The target was a protein from Oscillospiraceae containing a polymerase beta nucleotidyltransferase domain, and the sequence used may represent only one domain of it.

Target sequence: MRIFPRRCEGADTLKYIFPSMQKEVQKVIDVIKSIDCIQRIIIFGSAVTLNCGMRSDLDIAVDAPGITDEDEFLRIIRPIKRAVDVETDIIHYNSIQSELLLNEINTKGVDVYDNRVC

Its binding site combined an N-terminal stretch bearing Arg6, Arg7 and Glu9, a partly helical segment from Leu14 to Lys23, and a loop from Thr49 to Met54. The binder, a 91-residue helical miniprotein, met it mainly through helices 3 and 4.

Starting binder: SIEEEMERAEESGDYDKFIELAEKALNLVKRLVEIDPESKEFLEATANLAWNLQYLYSYNDLTKKQKKKVEKIDDQLREYASIAQEVLERQ

Backbone model:
């Protein structure tokens, strides 16, 4: 989306997130910094498109390659769910089987946290 | 430009002026989509309005009346933003 205005507060990557979601995404970043097994947080869906309304859902992909058990994943992401005040859909990036969904995340998604490069 | 005027109104705290400008920008979006929904002018006007409206709403202390006006403009903008998004996703 090259025609978006790029004003934001906080992390530099938030300039690609629609403003109604920027504060919620910052809450996610702040919470997950204490969760060592999470390597990346990727925002996708409407929050990174013109379809982001003021009451849109927040779609989050969590890259946590050391987690292979779904019940453990759900426990790990619970702090994220508690921190945000909007409807969220949180998926485990490493468990995605839909090729179409994976391609959407990889081409349109915005990496808002990446601990792999530290 | 109307985008620059809106930004200045926000920076000075004149949110009623911002909202007046946003209403004019929405009317421009409506006219531009009828002329050419694939035009750079339509796409930019729509994207700029959508962003600036949400930025004002998210980062400023608006009165309840001002919040409702912003929400109404954003609701009306959704149809045009959807059209613009589809154009941006096509080849």
């Amino acid at each position: 989306m090259r025609i978006f205005p790029r004003r934001c507060e906080g992390a530099d990557t938030l300039k690609y997130i629609f403003p109604s979601m920027q504060k919620e995404v910052q809450k996610v970043i702040d919470v997950i910094k204490s969760i060592d097994c999470i390597q990346r947080i990727i925002i996708f869906g409407s929050a990174v498109t013109l379809n982001c309304g003021m009451r849109s859902d927040l779609d989050i992909a969590v890259d946590a390659p050391g987690i292979t058990d779904e019940d453990e994943f759900l426990r790990i992401i619970r702090p994220i769910k508690r921190a945000v005040d909007v409807e969220t859909d949180i998926i485990h990036y490493n468990s995605i089987q839909s090729e179409l969904l994976l391609n959407e995340i990889n081409t349109k998604g915005v990496d808002v946290y990446d601990n792999r490069v530290c | 430009s109307i985008e620059e005027e809106m930004e200045r109104a926000e920076e000075s705290g004149d949110y009623d002026k911002f909202i007046e400008l946003a209403e004019k920008a929405l009317n421009l979006v409506k006219r531009l989509v009828e002329i050419d929904p694939e035009s750079k002018e339509f796409l930019e006007a729509t994207a700029n309005l959508a962003w600036n409206l949400q930025y004002l709403y998210s980062y400023n202390d608006l009165t309840k009346k001002q919040k409702k006006k912003v929400e109404k403009i954003d609701d009306q903008l959704r149809e045009y933003a959807s059209i613009a998004q589809e154009v941006l996703e096509r080849q």

All structures and changes in binding were computed, with no experimental measurement. Each round mutated the template, meaning the best design up to that point, and was judged against it.

## Round 1: Tyr55→Phe

Carrying Tyr55→Phe in helix 3, the binder was predicted to bind about as well as the template, which was retained. Removing the hydroxyl cost a hydrogen bond to target Glu9, but the ring still lay against Arg7 and Pro19 and now touched Cys8. The hydroxyl therefore seemed dispensable.

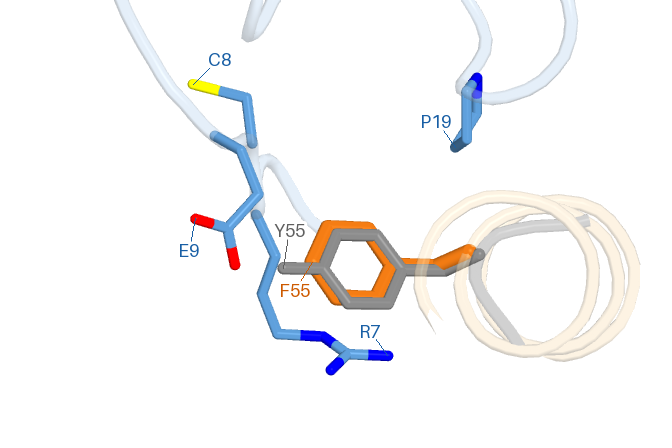
Tyr55→Phe beside target Arg7, Cys8, Glu9 and Pro19, with the old side chain gray, the new one orange and target residues blue. Dashes in these pictures mark polar contacts in a single prediction; the text counts only contacts that most of the models share.

## Round 2: Glu7→Ile

As a variant of the template, Glu7→Ile in helix 1 was a stronger predicted binder, and it became the new template. The glutamate had only grazed target Arg7, whereas isoleucine packed against it, plausibly exploiting the arginine's hydrocarbon stem. Binder Trp51 also reached Arg7, binder Glu3 formed a salt bridge with target Arg6, and binder Leu43 met target Met1.

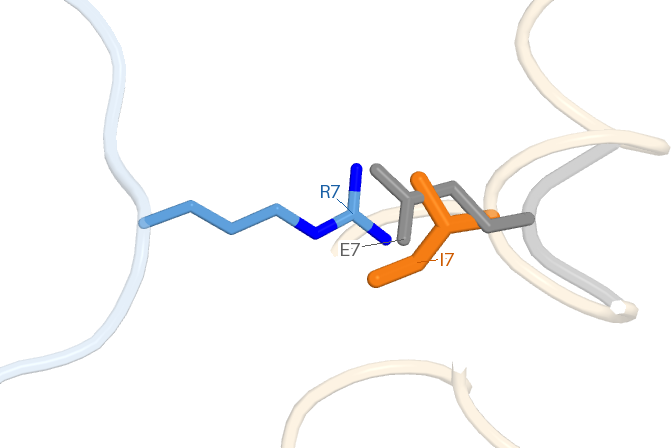
Glu7→Ile beside target Arg7.

## Round 3: Tyr55→Ile + Tyr59→Lys

Introduced into helix 3, Tyr55→Ile + Tyr59→Lys was a major setback for predicted binding and was discarded. Isoleucine kept target Arg7 and Pro19 but lost Cys8 and Glu9. Lysine made no lasting contact where Tyr59 had rested on target Glu9 and Lys23 and hydrogen-bonded to Gln22. Losing broad aromatic surfaces probably hurt, though the blame could not be apportioned.

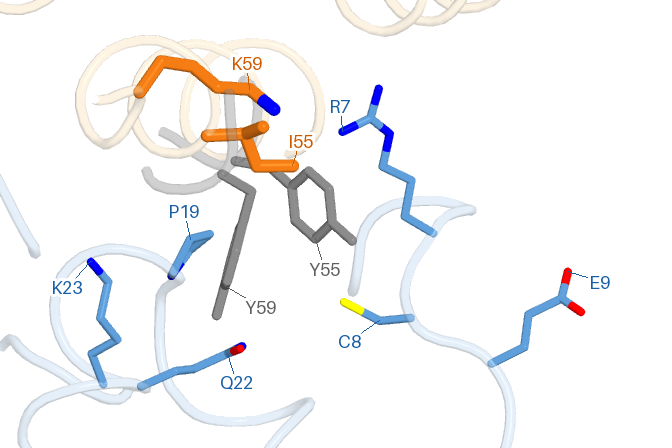
Tyr55→Ile + Tyr59→Lys among target Arg7, Cys8, Glu9, Pro19, Gln22 and Lys23.

## Round 4: Tyr59→His + Arg78→His

With Tyr59→His + Arg78→His, the binder was expected to be far weaker, so the template stood. His59 only brushed the tyrosine's former partners. In helix 4, Arg78 had hydrogen-bonded to the backbone of target Leu50 and Cys52 and lain against Gly53; the shorter histidine touched Asn51 instead. Either loss could have been responsible.

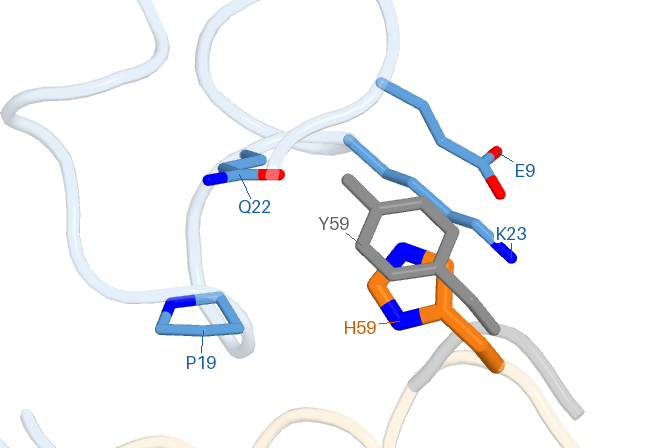
Tyr59→His near target Glu9, Pro19, Gln22 and Lys23.

## Round 5: Glu10→Asp

The helix 1 variant Glu10→Asp was modelled as a stronger binder and replaced the template. Both acids formed a salt bridge with target Arg7, and the shorter one may have held it with less flexibility to lose. The contacts themselves did not explain the gain, since binder Ala50 lost its packing on target Phe18, as did binder Trp51 on Arg7.

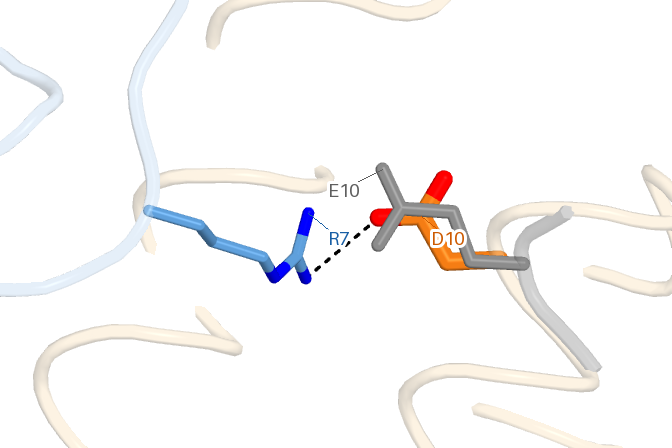
Glu10→Asp beside target Arg7.

## Round 6: Trp51→Tyr + Gln85→Asn

Trp51→Tyr + Gln85→Asn was a severe setback for computed binding and was dropped. Trp51, in helix 3, had spread across target Phe4, Arg6, Lys15, Ile17, Phe18 and Pro19. Of these, tyrosine retained only Pro19, despite new contacts with Pro5 and Gln22. In helix 4, Asn85 lost the glutamine's packing on target Thr49 and its hydrogen bond to the Leu50 backbone. Both replacements may have been too small.

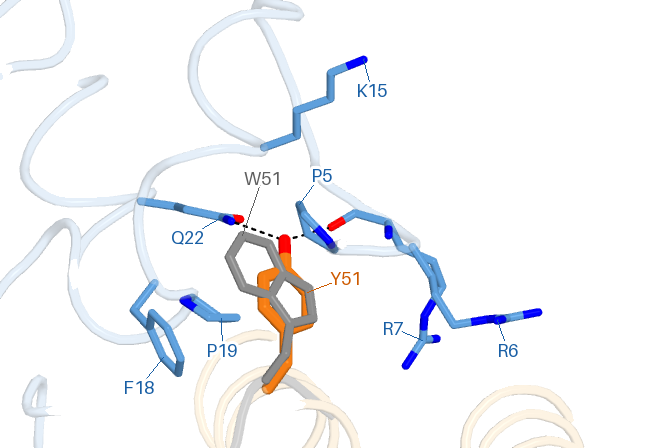
Trp51→Tyr among target Pro5, Arg6, Arg7, Lys15, Phe18, Pro19 and Gln22.

## Round 7: Leu53→Ala + Tyr55→Phe

Carrying Leu53→Ala + Tyr55→Phe in helix 3, the binder was predicted to be weaker, and neither mutation was kept. Phe55 preserved the ring's packing without the hydrogen bond to target Glu9, while position 53 only skimmed target Met54 before and after. Because Phe55 had been neutral on an earlier template, suspicion fell on Ala53, which may have weakened the binder's internal packing.

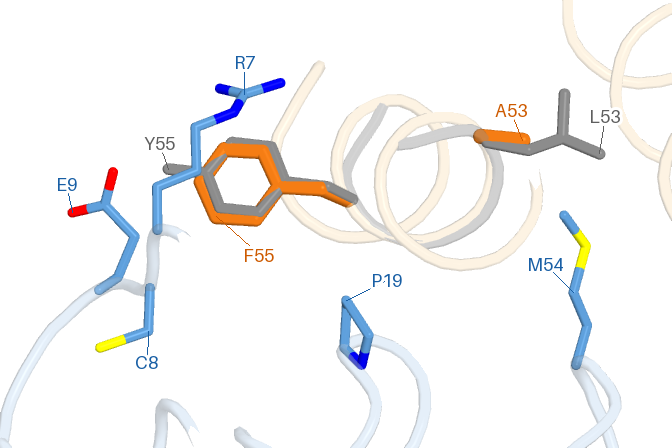
Leu53→Ala + Tyr55→Phe with target Arg7, Cys8, Glu9, Pro19 and Met54.

## Round 8: Glu3→Ala

As a variant of the template, Glu3→Ala in helix 1 was a weaker predicted binder and was set aside. Alanine could not maintain the salt bridge to target Arg6, and the binder's Leu43 and Glu44 lost touch with target Met1. Negative charge near Arg6 appeared to be useful.

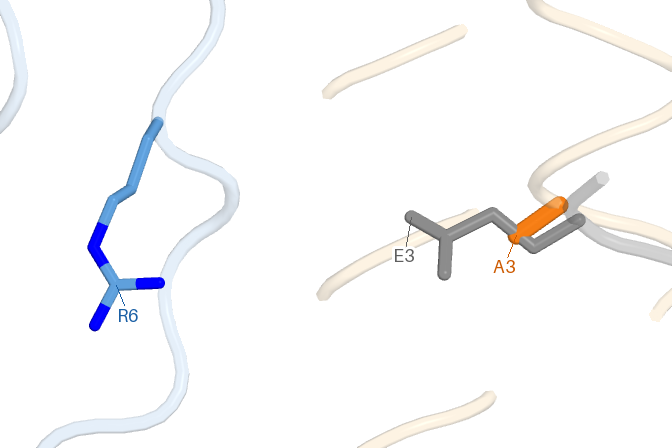
Glu3→Ala near target Arg6.

## Round 9: Glu3→Arg

Introduced at the same position, Glu3→Arg was a large setback for modelled binding, leaving the template unchanged. The salt bridge again vanished, along with hydrogen bonds from binder Asn48 to target Arg6 and from binder Trp51 and Asn52 to target Arg7. Repulsion from these arginines would explain why reversing the charge cost more than removing it.

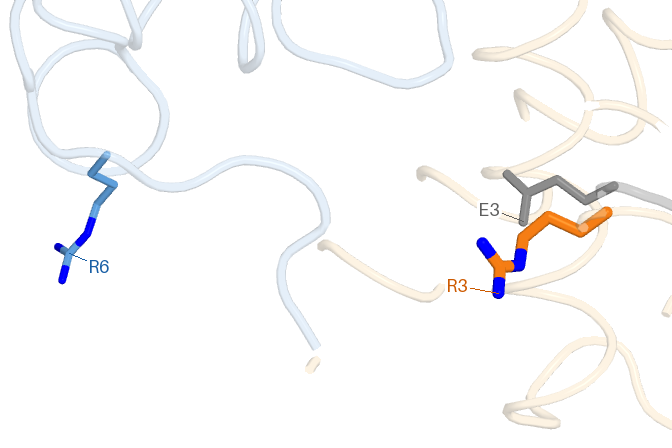
Glu3→Arg near target Arg6.

## Round 10: Tyr55→Phe + Ser58→Val

With Tyr55→Phe + Ser58→Val in helix 3, the binder was expected to be stronger, and both mutations entered the template. Valine gave up the serine's hydrogen bond to the target Pro19 backbone, but packed against target Lys23 while keeping its own backbone hydrogen bond to that residue. Phe55 retained the ring's packing. Added nonpolar contact at 58 was a plausible explanation, although valine was never tested alone.

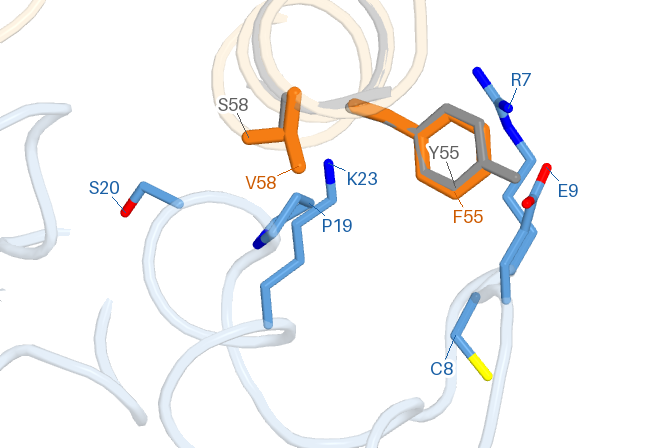
Tyr55→Phe + Ser58→Val with target Arg7, Cys8, Glu9, Pro19, Ser20 and Lys23.

## Round 11: Tyr59→Phe

The variant Tyr59→Phe was computed to be about as effective a binder as the template, and tyrosine stayed. Phenylalanine still packed on target Glu9 and Lys23, and it rested against Gln22 in place of the hydrogen bond. As at position 55, the ring seemed to matter more than its hydroxyl.

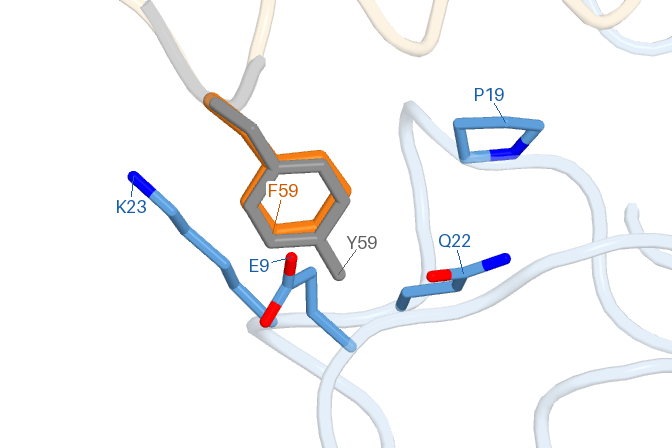
Tyr59→Phe beside target Glu9, Pro19, Gln22 and Lys23.

## Round 12: Glu3→Asp + Asn48→Asp

Introduced together, Glu3→Asp + Asn48→Asp improved predicted binding and gave the next template. The salt bridge to target Arg6 changed hands: Asp3 made no persistent contact, while position 48 in helix 3 went from a hydrogen bond to a salt bridge. Arg6 thus kept an acidic partner, and the extra negative charge may have suited this basic patch. The individual contributions remained unresolved.

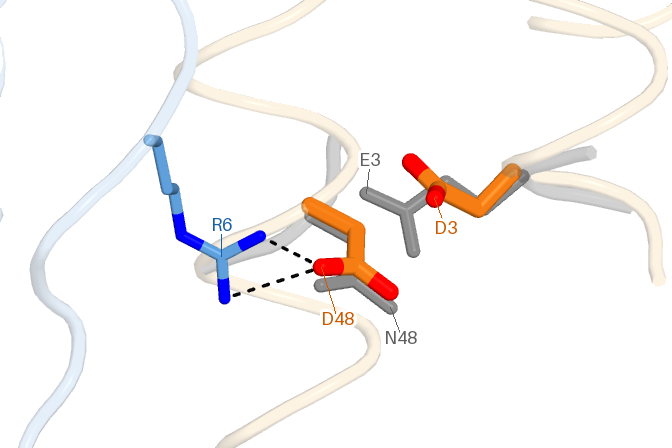
Glu3→Asp + Asn48→Asp around target Arg6.

## Round 13: Asp10→Arg + Tyr57→Gly

Carrying Asp10→Arg + Tyr57→Gly, the binder was predicted to be much weaker, and the pair was rejected. Arg10 lost the salt bridge to target Arg7 and may have been repelled by it. Gly57 surrendered most of the tyrosine's contact with target Met54 and could also have loosened helix 3. New contacts from helix 4 to target Met54 and Arg55 evidently did not compensate.

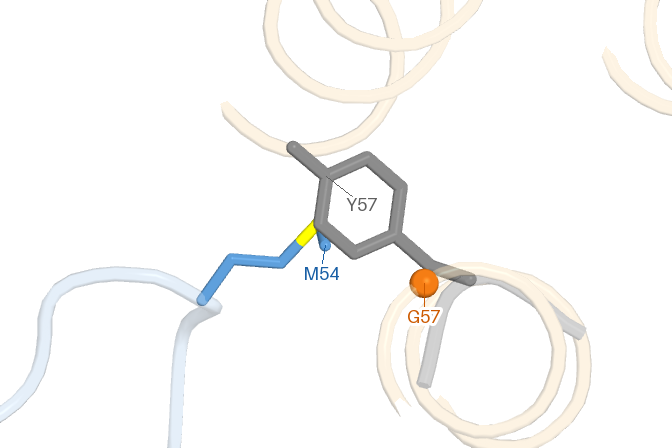
Tyr57→Gly beside target Met54.

## Round 14: Tyr59→His

As a single variant of the template, Tyr59→His was a far weaker predicted binder and was not adopted. Histidine kept target Glu9 but lost Gln22 and Lys23, and binder Val58 also stopped packing on Lys23. Since phenylalanine had been tolerated, the smaller, more polar ring was the likely problem. This mutation alone might have accounted for round 4.

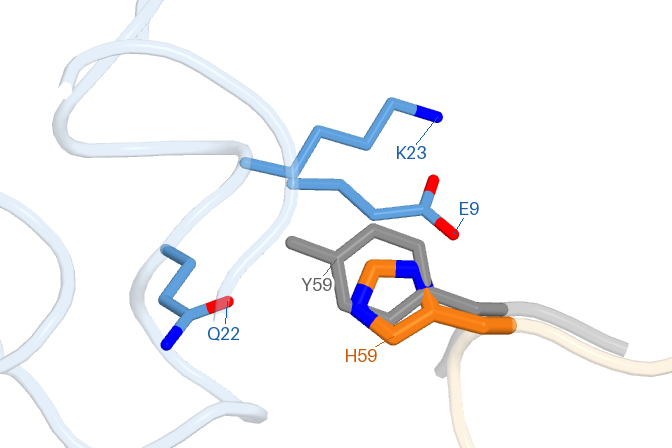
Tyr59→His near target Glu9, Gln22 and Lys23.

## Round 15: Phe55→Trp

Phe55→Trp was a setback for modelled binding, so phenylalanine remained. Tryptophan touched the same target residues, Arg7, Cys8, Glu9 and Pro19, but binder Asp10 lost its salt bridge to Arg7 and binder Trp51 its contact with target Lys15. The bulkier ring may have displaced neighbouring interactions.

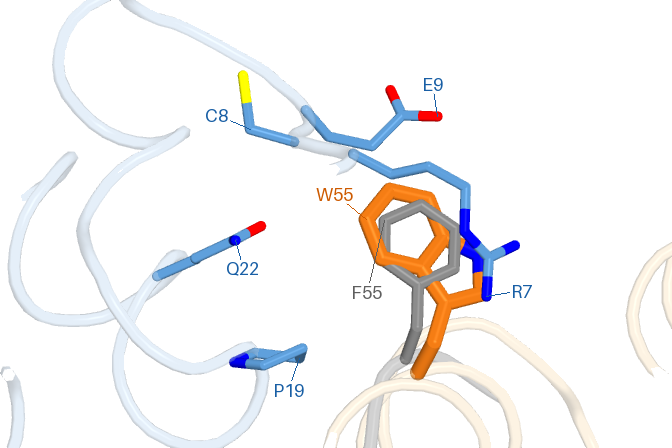
Phe55→Trp among target Arg7, Cys8, Glu9, Pro19 and Gln22.

## Round 16: Gln85→Thr

With Gln85→Thr in helix 4, the binder was expected to be far weaker, and the template held. Threonine touched only target Asn51, losing the packing on Thr49 and Leu50 and the hydrogen bond to the Leu50 backbone. Asparagine had also lost that bond in round 6, suggesting that glutamine's reach was needed.

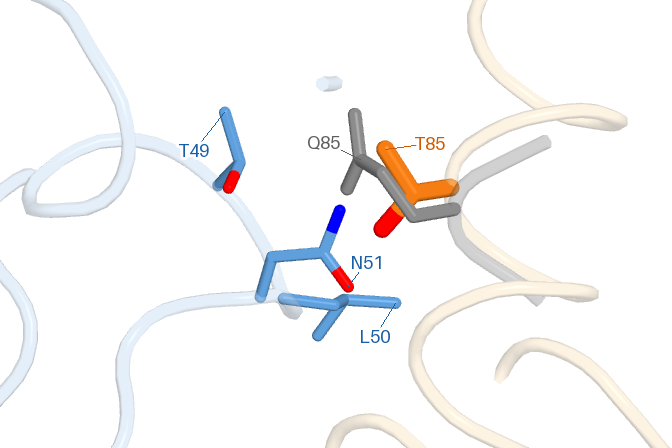
Gln85→Thr beside target Thr49, Leu50 and Asn51.

## What the target favored

The best design was the template from round 12, carrying Glu3→Asp + Glu7→Ile + Glu10→Asp + Asn48→Asp + Tyr55→Phe + Ser58→Val. Its predicted binding was far better than the starting binder's, and its interface was modelled with confidence.

Final binder: SIDEEMIRADESGDYDKFIELAEKALNLVKRLVEIDPESKEFLEATADLAWNLQFLYVYNDLTKKQKKKVEKIDDQLREYASIAQEVLERQ

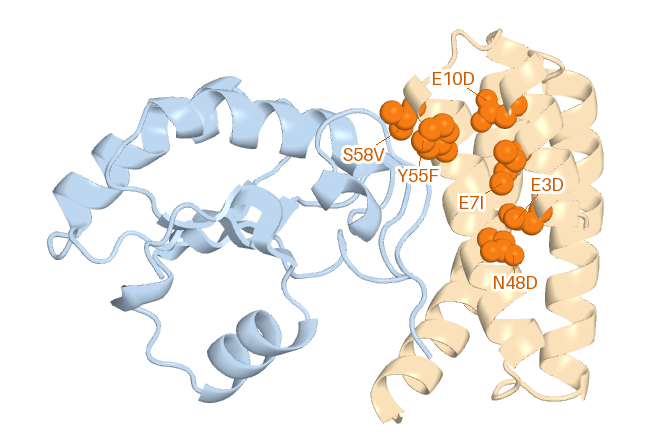
The final complex, with the target pale blue, the binder pale orange and side chains that differ from the start shown as orange spheres.

The predictions favored an aromatic centre on helix 3: tryptophan at binder position 51, and phenylalanine or tyrosine at 55 and 59. Around target Arg6 and Arg7, they favored acids at binder positions 3, 10 and 48, with isoleucine at 7. Valine at 58 appeared to suit target Lys23.

The target's Thr49–Met54 loop seemed to call for long polar side chains able to reach its backbone, notably the binder's Gln85 and probably Arg78. Binder Gln54, never varied, also hydrogen-bonded there, and binder Tyr57 packed against Met54.

The predictions argued against positive charge facing the target's arginines, histidine at binder position 59, tryptophan at 55 and shorter side chains at 85. Trimming positions 51, 53, 57 or 78 also looked unfavorable, though each was tested only alongside another mutation.